Designing a minibinder against an Actinomycetes discoidin domain-containing protein

The target is a discoidin domain-containing protein from Actinomycetes.

Target sequence: MTGTVDRAGITASGRATARTAAPAPDGTQHLSHSATATASSVEGGLPRLAARMANDGDPGTRWASSHSDNQWLQLELAAPSTVESVELDWEQACAKSFAIDVSVDGTTWTRAATVDQGTCGTDLVRLPDTGPVRFVRMQGLTRATPYGYSLHELRVFGNPV

Starting binder sequence: GKDISKDIFANSGEELVKEAKEFLKEVGLKDVDFVIDEEKLDPEELKTEGVEKEIKHGKNPIKLFVQESQNEKHPDKKYLLNVNVELQ

The predicted pose of the binder on its target:
Amino acid sequence: MTGTVDRAGITASGRATARTAAPAPDGTQHLSHSATATASSVEGGLPRLAARMANDGDPGTRWASSHSDNQWLQLELAAPSTVESVELDWEQACAKSFAIDVSVDGTTWTRAATVDQGTCGTDLVRLPDTGPVRFVRMQGLTRATPYGYSLHELRVFGNPV
Amino acid sequence: GKDISKDIFANSGEELVKEAKEFLKEVGLKDVDFVIDEEKLDPEELKTEGVEKEIKHGKNPIKLFVQESQNEKHPDKKYLLNVNVELQ
């Protein structure tokens, strides 16, 4: 029996020597790869820094924002889903503090979690039960550097409804 | 408190204010008074850092953040305003 759960894109062996994503928590699916990423901005308008670089499954790519505190990256999920947790794999241009906001319609947002002291590495954020949502947003609050925010990956774990 | 916010896409400061006041009314805050003067919005600042202002209605902080819109779903809109309310 293969021990690999490939749909989530994460295995235990992938964490042995590098900063790899944690495996999906038991009972959840990795929802990000099928999602559509958009952002408030992309640094310099550069295609190599576009929003989709944060959900392409490649830890060597990154999204980067314009240089201000109120920038965001969001994922439109393929289907309405319950979301149990979000994992952020930060580039060096990280958030000192940020929030995870959720939405059903992509225009009105409710704050599901606030992280006051981000690690500037990998942040795993558990969410309360919000019911089904269609959108998950990393909302920047305070940058840790003079640059914008930059994410190698934004990962969402939960279950489609 | 509880944070609720809305993204508003529009082509003028007057439209941004009108839609923001409608949202604020929907969340229970009537008669919030503010303006967004387009002539004082530096286009380069909007493109880079954006413009932020915080106001209050009673004990409820309201954060207004306007920037140049870069959203692909609203290609004909010049501005993006995020209105965040922390309801007490």
């Amino acid at each position: 029996m293969t021990g690999t759960v490939d749909r989530a894109g994460i295995t235990a062996s992938g964490r042995a020597t590098a900063r790899t994503a944690a495996p999906a928590p038991d009972g959840t699916q990795h929802l990000s790869h099928s999602a559509t990423a958009t952002a408030s901005s992309v640094e310099g308008g550069l295609p190599r820094l576009a929003a989709r670089m944060a959900n392409d499954g490649d830890p060597g790519t990154r999204w980067a924002s314009s240089h201000s505190d109120n920038q965001w990256l969001q994922l439109e999920l393929a289907a309405p889903s319950t979301v149990e947790s979000v994992e952020l794999d930060w580039e060096q241009a990280c958030a000192k503090s940020f929030a995870i906001d959720v939405s059903v319609d992509g225009t009105t947002w409710t704050r599901a979690a606030t992280v006051d002291q981000g690690t500037c590495g990998t942040d795993l954020v558990r969410l309360p039960d919000t019911g089904p949502v269609r959108f998950v947003r990393m909302q920047g609050l305070t940058r840790a550097t003079p640059y914008g925010y930059s994410l190698h990956e934004l990962r969402v774990f939960g279950n489609p409804v | 408190g509880k944070d609720i916010s809305k993204d508003i896409f529009a082509n003028s400061g007057e439209e941004l204010v009108k839609e923001a006041k409608e949202f604020l009314k929907e969340v229970g805050l009537k008669d919030v008074d503010f303006v967004i003067d387009e002539e004082k919005l530096d286009p380069e600042e909007l493109k880079t850092e954006g413009v932020e202002k915080e106001i209050k209605h009673g004990k409820n902080p309201i954060k207004l953040f306007v920037q140049e819109s870069q959203n692909e779903k609203h290609p004909d809109k010049k501005y993006l305003l995020n209105v965040n309310v922390e309801l007490q």

All structures and effects on binding described here are computed predictions, not measurements.

1. What happens when the binder takes K2I, D3E, D7P and E49L together? Lys2 grazes target Thr110, and Glu49 makes a backbone hydrogen bond to target Ser68. Asp3 and Asp7 pair backbones with target Arg111 and Thr107 and form salt bridges to Arg111 and Arg137, respectively. Predicted binding is much weaker, so the starting design remains the running best. No reliable complex emerges. Proline lacks the backbone NH used in strand pairing, making D7P a plausible but unproven culprit.

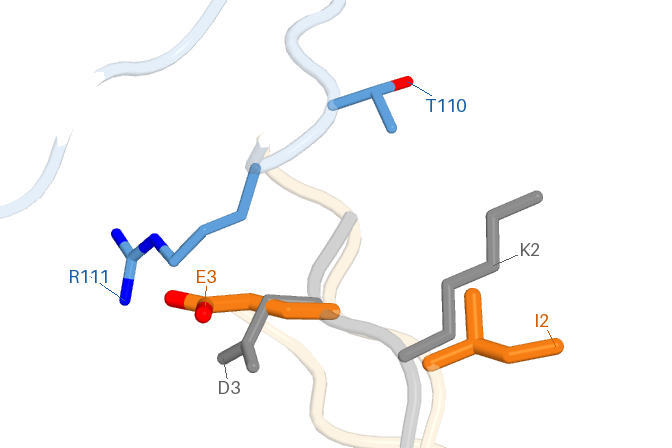
Binder substitutions D3E and K2I, overlaid on the earlier pose near target Thr110 and Arg111, with old side chains gray, new ones orange and target residues blue. In every panel, a dashed line is a polar contact in that particular model; a bond that most other predictions lack is treated as absent in the text.

2. How do D7I and E52K fare? Besides its backbone pairing and salt bridge, binder Asp7 hydrogen-bonds to target Trp109, while binder Glu52 does so to target Asn70. The pair underperforms badly in silico and is dropped. Its placement on the target is uncertain. Isoleucine cannot replace the polar bonds of a carboxylate, and lysine reverses a charge, so either could be responsible.

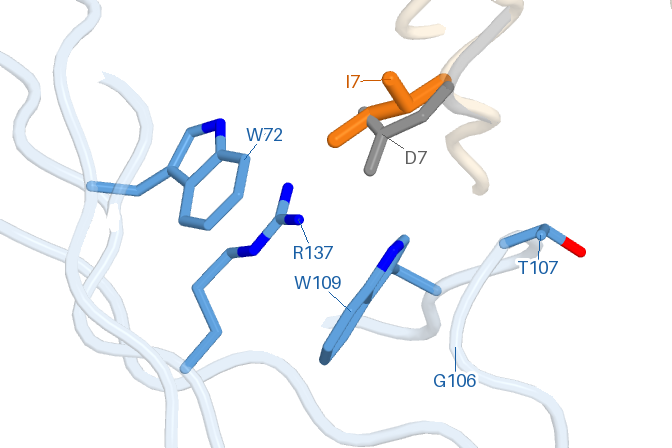
D7I, overlaid on the earlier pose, with target Trp109, Thr107 and Arg137.

3. What follows from E52D with N82E? Binder Glu52 bonds to target Asn70, and binder Asn82 lightly brushes target Arg137. The predicted effect is strongly negative, and neither substitution is kept. With no trustworthy pose, the cause is open: aspartate may be too short, or the added charge at position 82 may be poorly accommodated despite the nearby arginine.

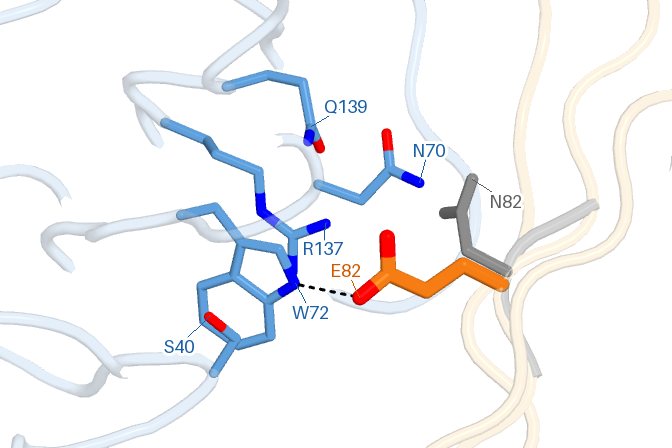
N82E near target Trp72, Arg137 and Gln139.

4. Where do I4F, E49K, E52Q and L80G lead? Binder Ile4 skims target Thr108 and Trp109, Glu49 and Glu52 bond to target Ser68 and Asn70, and Leu80 just reaches target Trp72. The running best stays, because predicted binding is far weaker. The variant cannot be placed with confidence. Glycine might destabilize the binder's strand, but the other changes are suspects too.

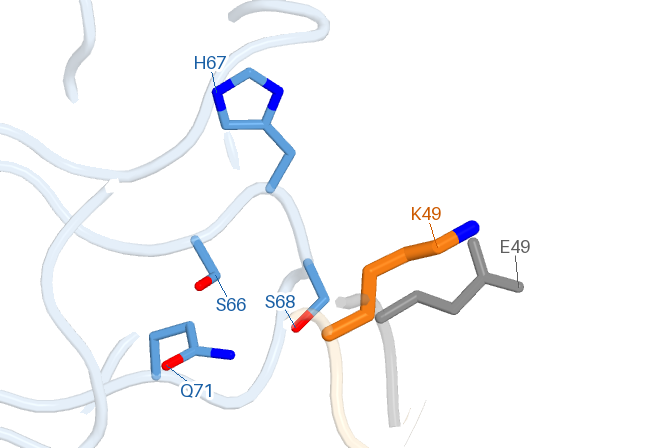
E49K beside target Ser66, His67, Ser68 and Gln71.

5. What does Q67H do alone? Binder Gln67 hydrogen-bonds to the backbone of target Ser40. The variant underperforms in silico and is set aside. The binder's new histidine makes no lasting contact, and Asp7 loses its bond to target Trp109, although Glu49 now rests against target Ser68. A short, rigid ring probably follows this target loop less well than a flexible chain.

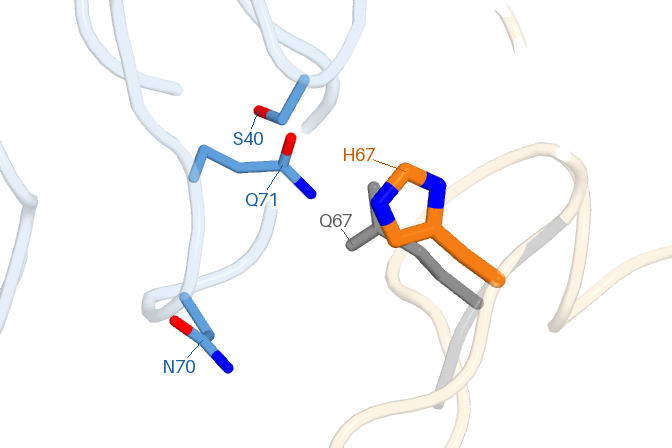
Q67H with target Ser40, Asn70 and Gln71.

6. How does the design respond to F65N and L80M? Binder Phe65 lies against target Asn70, and binder Leu80 is at the edge of target Trp72. Predicted binding is much weaker, and both are discarded. No dependable binding mode is found. Losing the broad aromatic face over Asn70 is one possible reason, though the methionine's part cannot be separated from it.

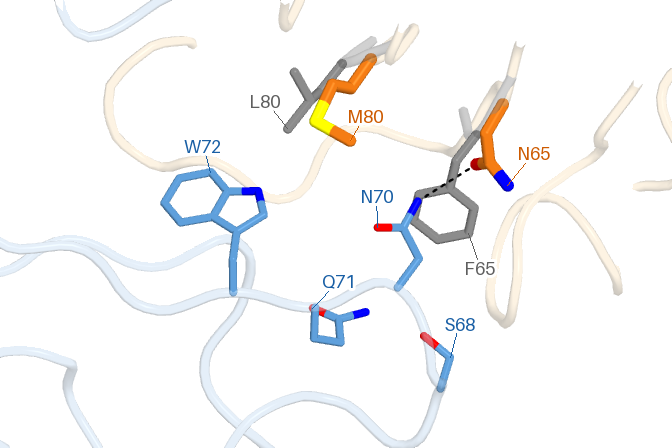
F65N and L80M near target Ser68, Asn70, Gln71 and Trp72.

7. What comes of F9Y and E39D? Neither binder Phe9 nor binder Glu39 has a persistent contact with the target. The predicted effect is positive, and this variant becomes the running best. Tyr9 now brushes target Trp72, while Asp39 still makes no steady contact. The added hydroxyl may extend the ring's reach, but so faint a contact hardly explains the gain, and neither substitution is tested alone.

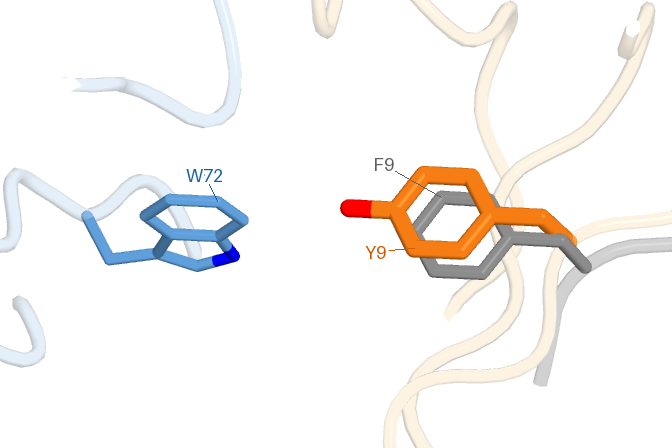
F9Y beside target Trp72.

8. What is the effect of Q67M? In the running best, binder Gln67 hydrogen-bonds to target Gln71. Methionine outperforms it in silico and is carried forward. Met67 lightly touches target Ser40, Ser41 and Gln71. A side-chain hydrogen bond thus seems dispensable here, and a flexible, nonpolar chain may settle against these loops without the cost of stripping water from an amide.

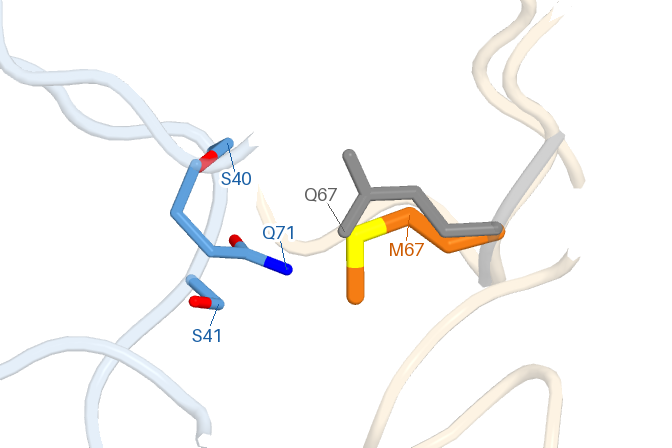
Q67M among target Ser40, Ser41 and Gln71.

9. How does M67H compare? Binder Met67 sits loosely against target Ser40, Ser41 and Gln71. With histidine, predicted binding is far weaker, so methionine stays. The ring grazes the same residues plus target Ser66, which means the contacts alone do not explain the drop. Together with step 5, the result suggests that histidine's shape or polarity suits this spot poorly.

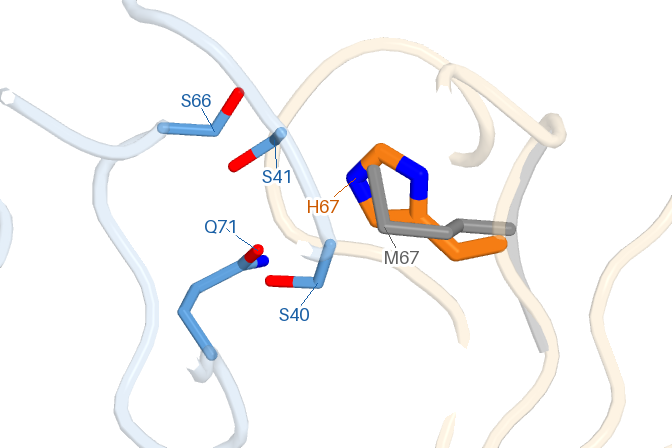
M67H among target Ser40, Ser41, Ser66 and Gln71.

10. What results from combining P61Y, E72P, N82V and N84F? Binder Pro61 and Glu72 have no stable target contacts, while Asn82 and Asn84 skim target Arg137 and Arg111, respectively. Predicted binding is stronger, and all four enter the running best. Binder Phe84 lies against target Gln139, Val82 brushes target Trp72, and Tyr61 and Pro72 make no steady contact. Binder Lys63 gains a hydrogen bond to target Asn70, while Asp3 loses its salt bridge to Arg111. Better nonpolar packing may outweigh that loss, though this step cannot apportion the credit.

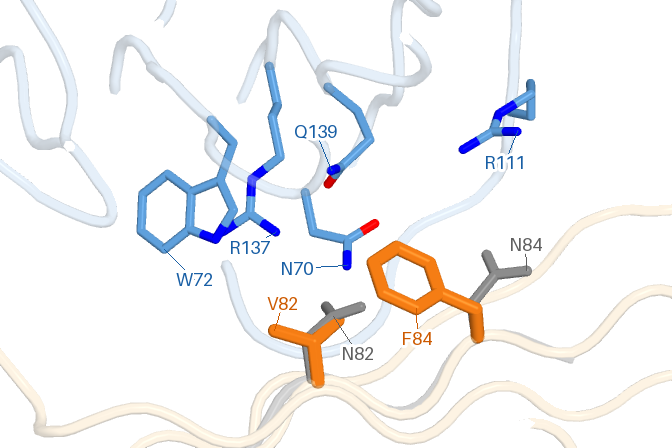
N84F and N82V with target Trp72, Arg111, Arg137 and Gln139.

11. What happens with K63R, which preserves the charge? Binder Lys63 hydrogen-bonds to target Asn70. The predicted effect is negative, and lysine is retained. Arg63 makes the bond too, and binder Lys6 gains packing against target Thr107 and Thr108, so the contacts offer no clear explanation. The bulkier guanidinium may fit less comfortably among the binder residues surrounding Asn70.

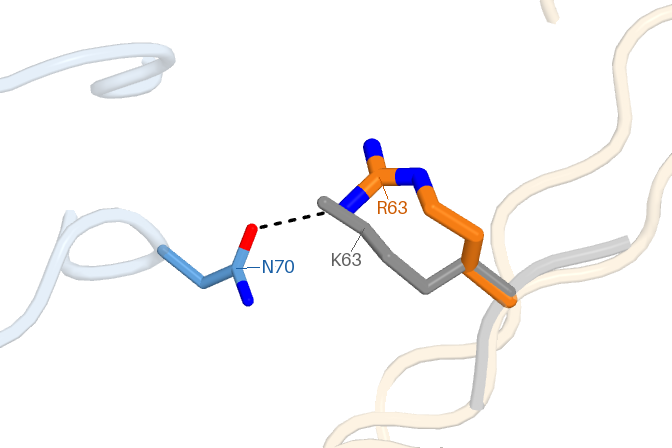
K63R next to target Asn70.

12. How do E52G and Q70D turn out? Binder Glu52 bonds to target Asn70, while binder Gln70 rests on target Ser41 and hydrogen-bonds to the backbone of Val42. This variant underperforms by a wide margin in silico and is not kept. Its pose is unreliable. Glycine has no side chain to offer Asn70, and aspartate is shorter than glutamine and lacks its donor group, so both loop contacts could suffer.

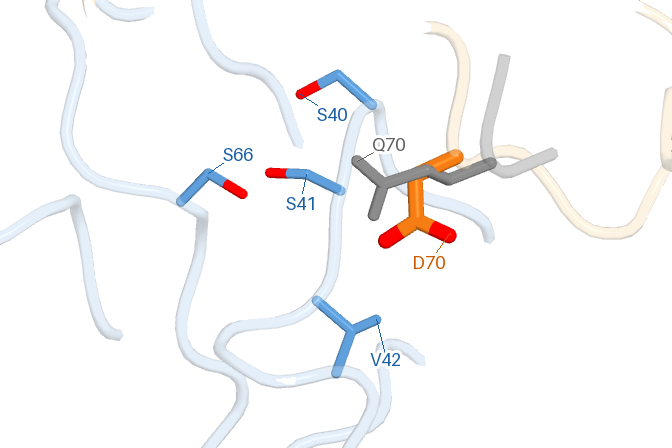
Q70D near target Ser40, Ser41, Val42 and Ser66.

13. What do S5L, K6N, F23L and K47S do together? Binder Ser5 pairs its backbone with target Trp109. The rest make only glancing contacts: Lys6 with target Thr107 and Thr108, Phe23 with Thr108, and Lys47 with Ser66. The running best is unchanged, as predicted binding is much weaker. No convincing complex forms. The changes might disturb the pairing strand or the binder's own fold, but none can be singled out.

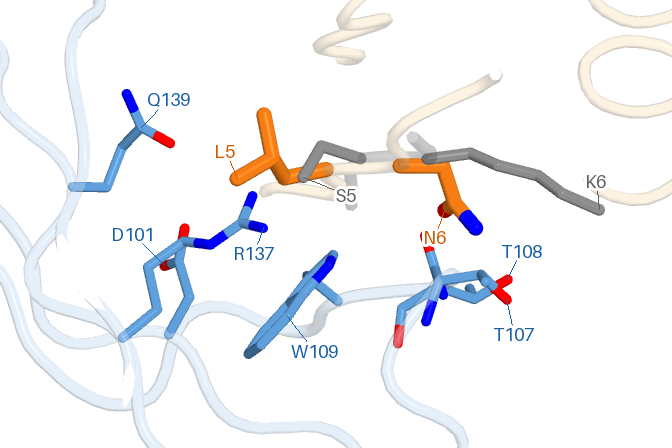
S5L and K6N, overlaid on the earlier pose, with target Thr107, Thr108 and Trp109.

14. What about M67Y with K73T? In the running best, binder Met67 nestles against target Gln71, and binder Lys73 lies on target Thr38 and forms a salt bridge with Glu76. The predicted effect is large and negative, and the pair is rejected. The binder shifts: Tyr67 contacts and hydrogen-bonds to target Asn70, while Thr73 only grazes Thr38. Binder Glu49 and Glu52 lose their bonds, and Asp3 its packing against Arg111. Another ring at position 67, the missing salt bridge, or both may unseat the interface.

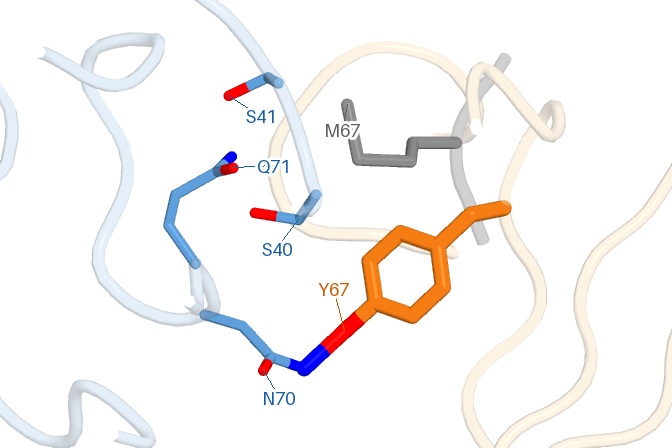
M67Y with target Ser40, Ser41, Asn70 and Gln71.

15. How does the binder fare with D7T and F65Y? Its Asp7 engages target Thr107, Trp109 and Arg137, and its Phe65 covers target Asn70. Predicted binding is far weaker, so neither is adopted. Thr7 keeps the backbone pairing, but loses the Trp109 bond and trades the Arg137 salt bridge for a hydrogen bond. Tyr65 stays on Asn70 and adds bonds to target Ser68 and Gln71, while binder Leu80 loses its packing against target Trp72. The new bonds may not repay the lost charge pair, or the hydroxyl may itself disturb the fit.

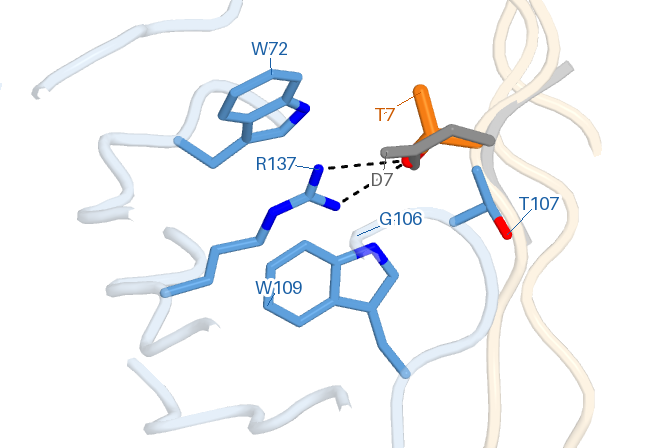
D7T with target Thr107, Trp109 and Arg137.

16. What follows from D3T, S5L, E52S and F84Q? Binder Asp3 and Ser5 pair backbones with target Arg111 and Trp109, Glu52 bonds to target Asn70, and Phe84 lies on target Gln139. The set greatly underperforms in silico and is left behind. Thr3 and Leu5 preserve the pairing, Leu5 adds packing against Trp109, and Ser52 still bonds to Asn70. Gln84, however, leaves Gln139 and merely skims Arg111. That is the most visible loss and a plausible cause.

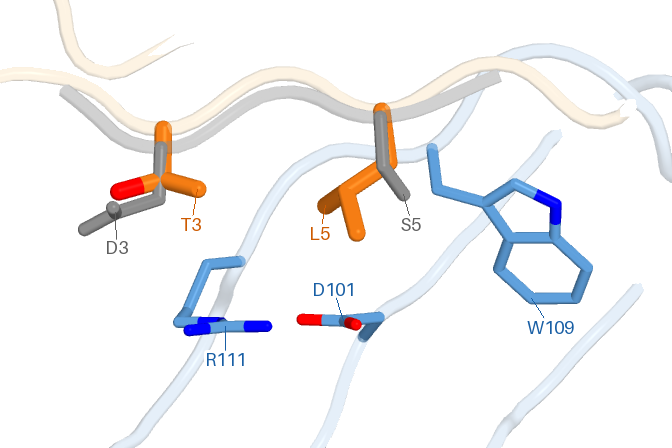
S5L and D3T with target Asp101, Trp109 and Arg111.

17. What does F84N do on its own? It restores the starting residue where binder Phe84 meets target Gln139. The predicted effect is strongly negative, and phenylalanine stays. Asn84 only brushes target Arg111. Binder Asp3 regains its salt bridge and Lys6 leans on target Thr107 and Thr108, but these do not compensate. This isolated change supports an important role for Phe84 in step 10, probably because its ring covers Gln139 as neither amide side chain does.

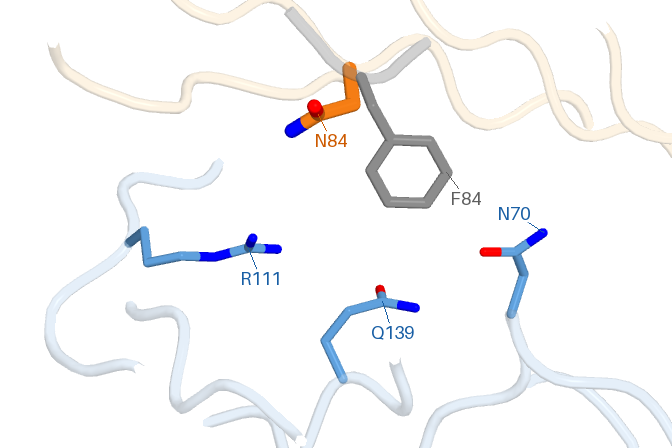
F84N near target Asn70, Arg111 and Gln139.

The best design overall comes from step 10 and carries F9Y, E39D, P61Y, Q67M, E72P, N82V and N84F. Its predicted binding is much stronger than that of the starting design, and its interface is modelled with confidence.

Final binder sequence: GKDISKDIYANSGEELVKEAKEFLKEVGLKDVDFVIDEDKLDPEELKTEGVEKEIKHGKNYIKLFVMESQNPKHPDKKYLLVVFVELQ

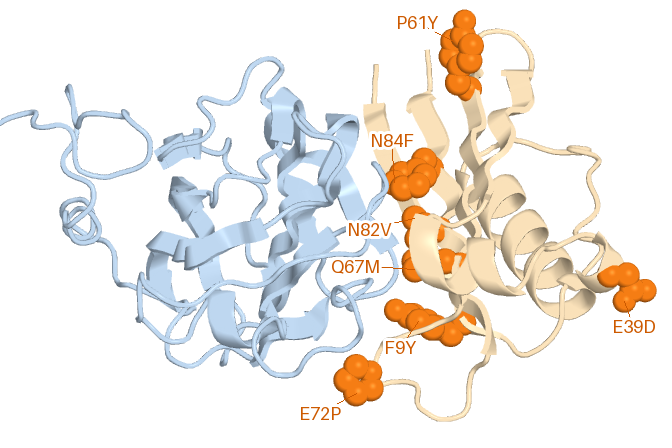
The final complex, with the target pale blue, the binder pale orange and side chains that differ from the start shown as orange spheres.

The predictions favor a binder whose strand pairs through positions 3, 5 and 7 with target Arg111, Trp109 and Thr107. Aspartate suits position 7, where it reaches both Trp109 and Arg137, whereas the salt bridge from Asp3 appears dispensable. The clearest preferences, backed by single substitutions, are phenylalanine at binder position 84 against target Gln139, flexible methionine at 67 against target Gln71, and lysine over arginine at 63 beside target Asn70.

The favored design also meets target Asn70 with Glu52 and the ring of Phe65, and target Ser68 with a backbone bond from Glu49. Binder Gln70 holds target Ser41 and Val42, Lys73 pairs with target Glu76, and Leu80 rests on target Trp72. These residues and Asp7 are only ever changed alongside others, so their individual importance is less certain. The predictions argue against histidine at binder position 67 and asparagine at 84, and more tentatively against tyrosine at 67, glutamine at 84, and removing the charges at 7, 52 or 73.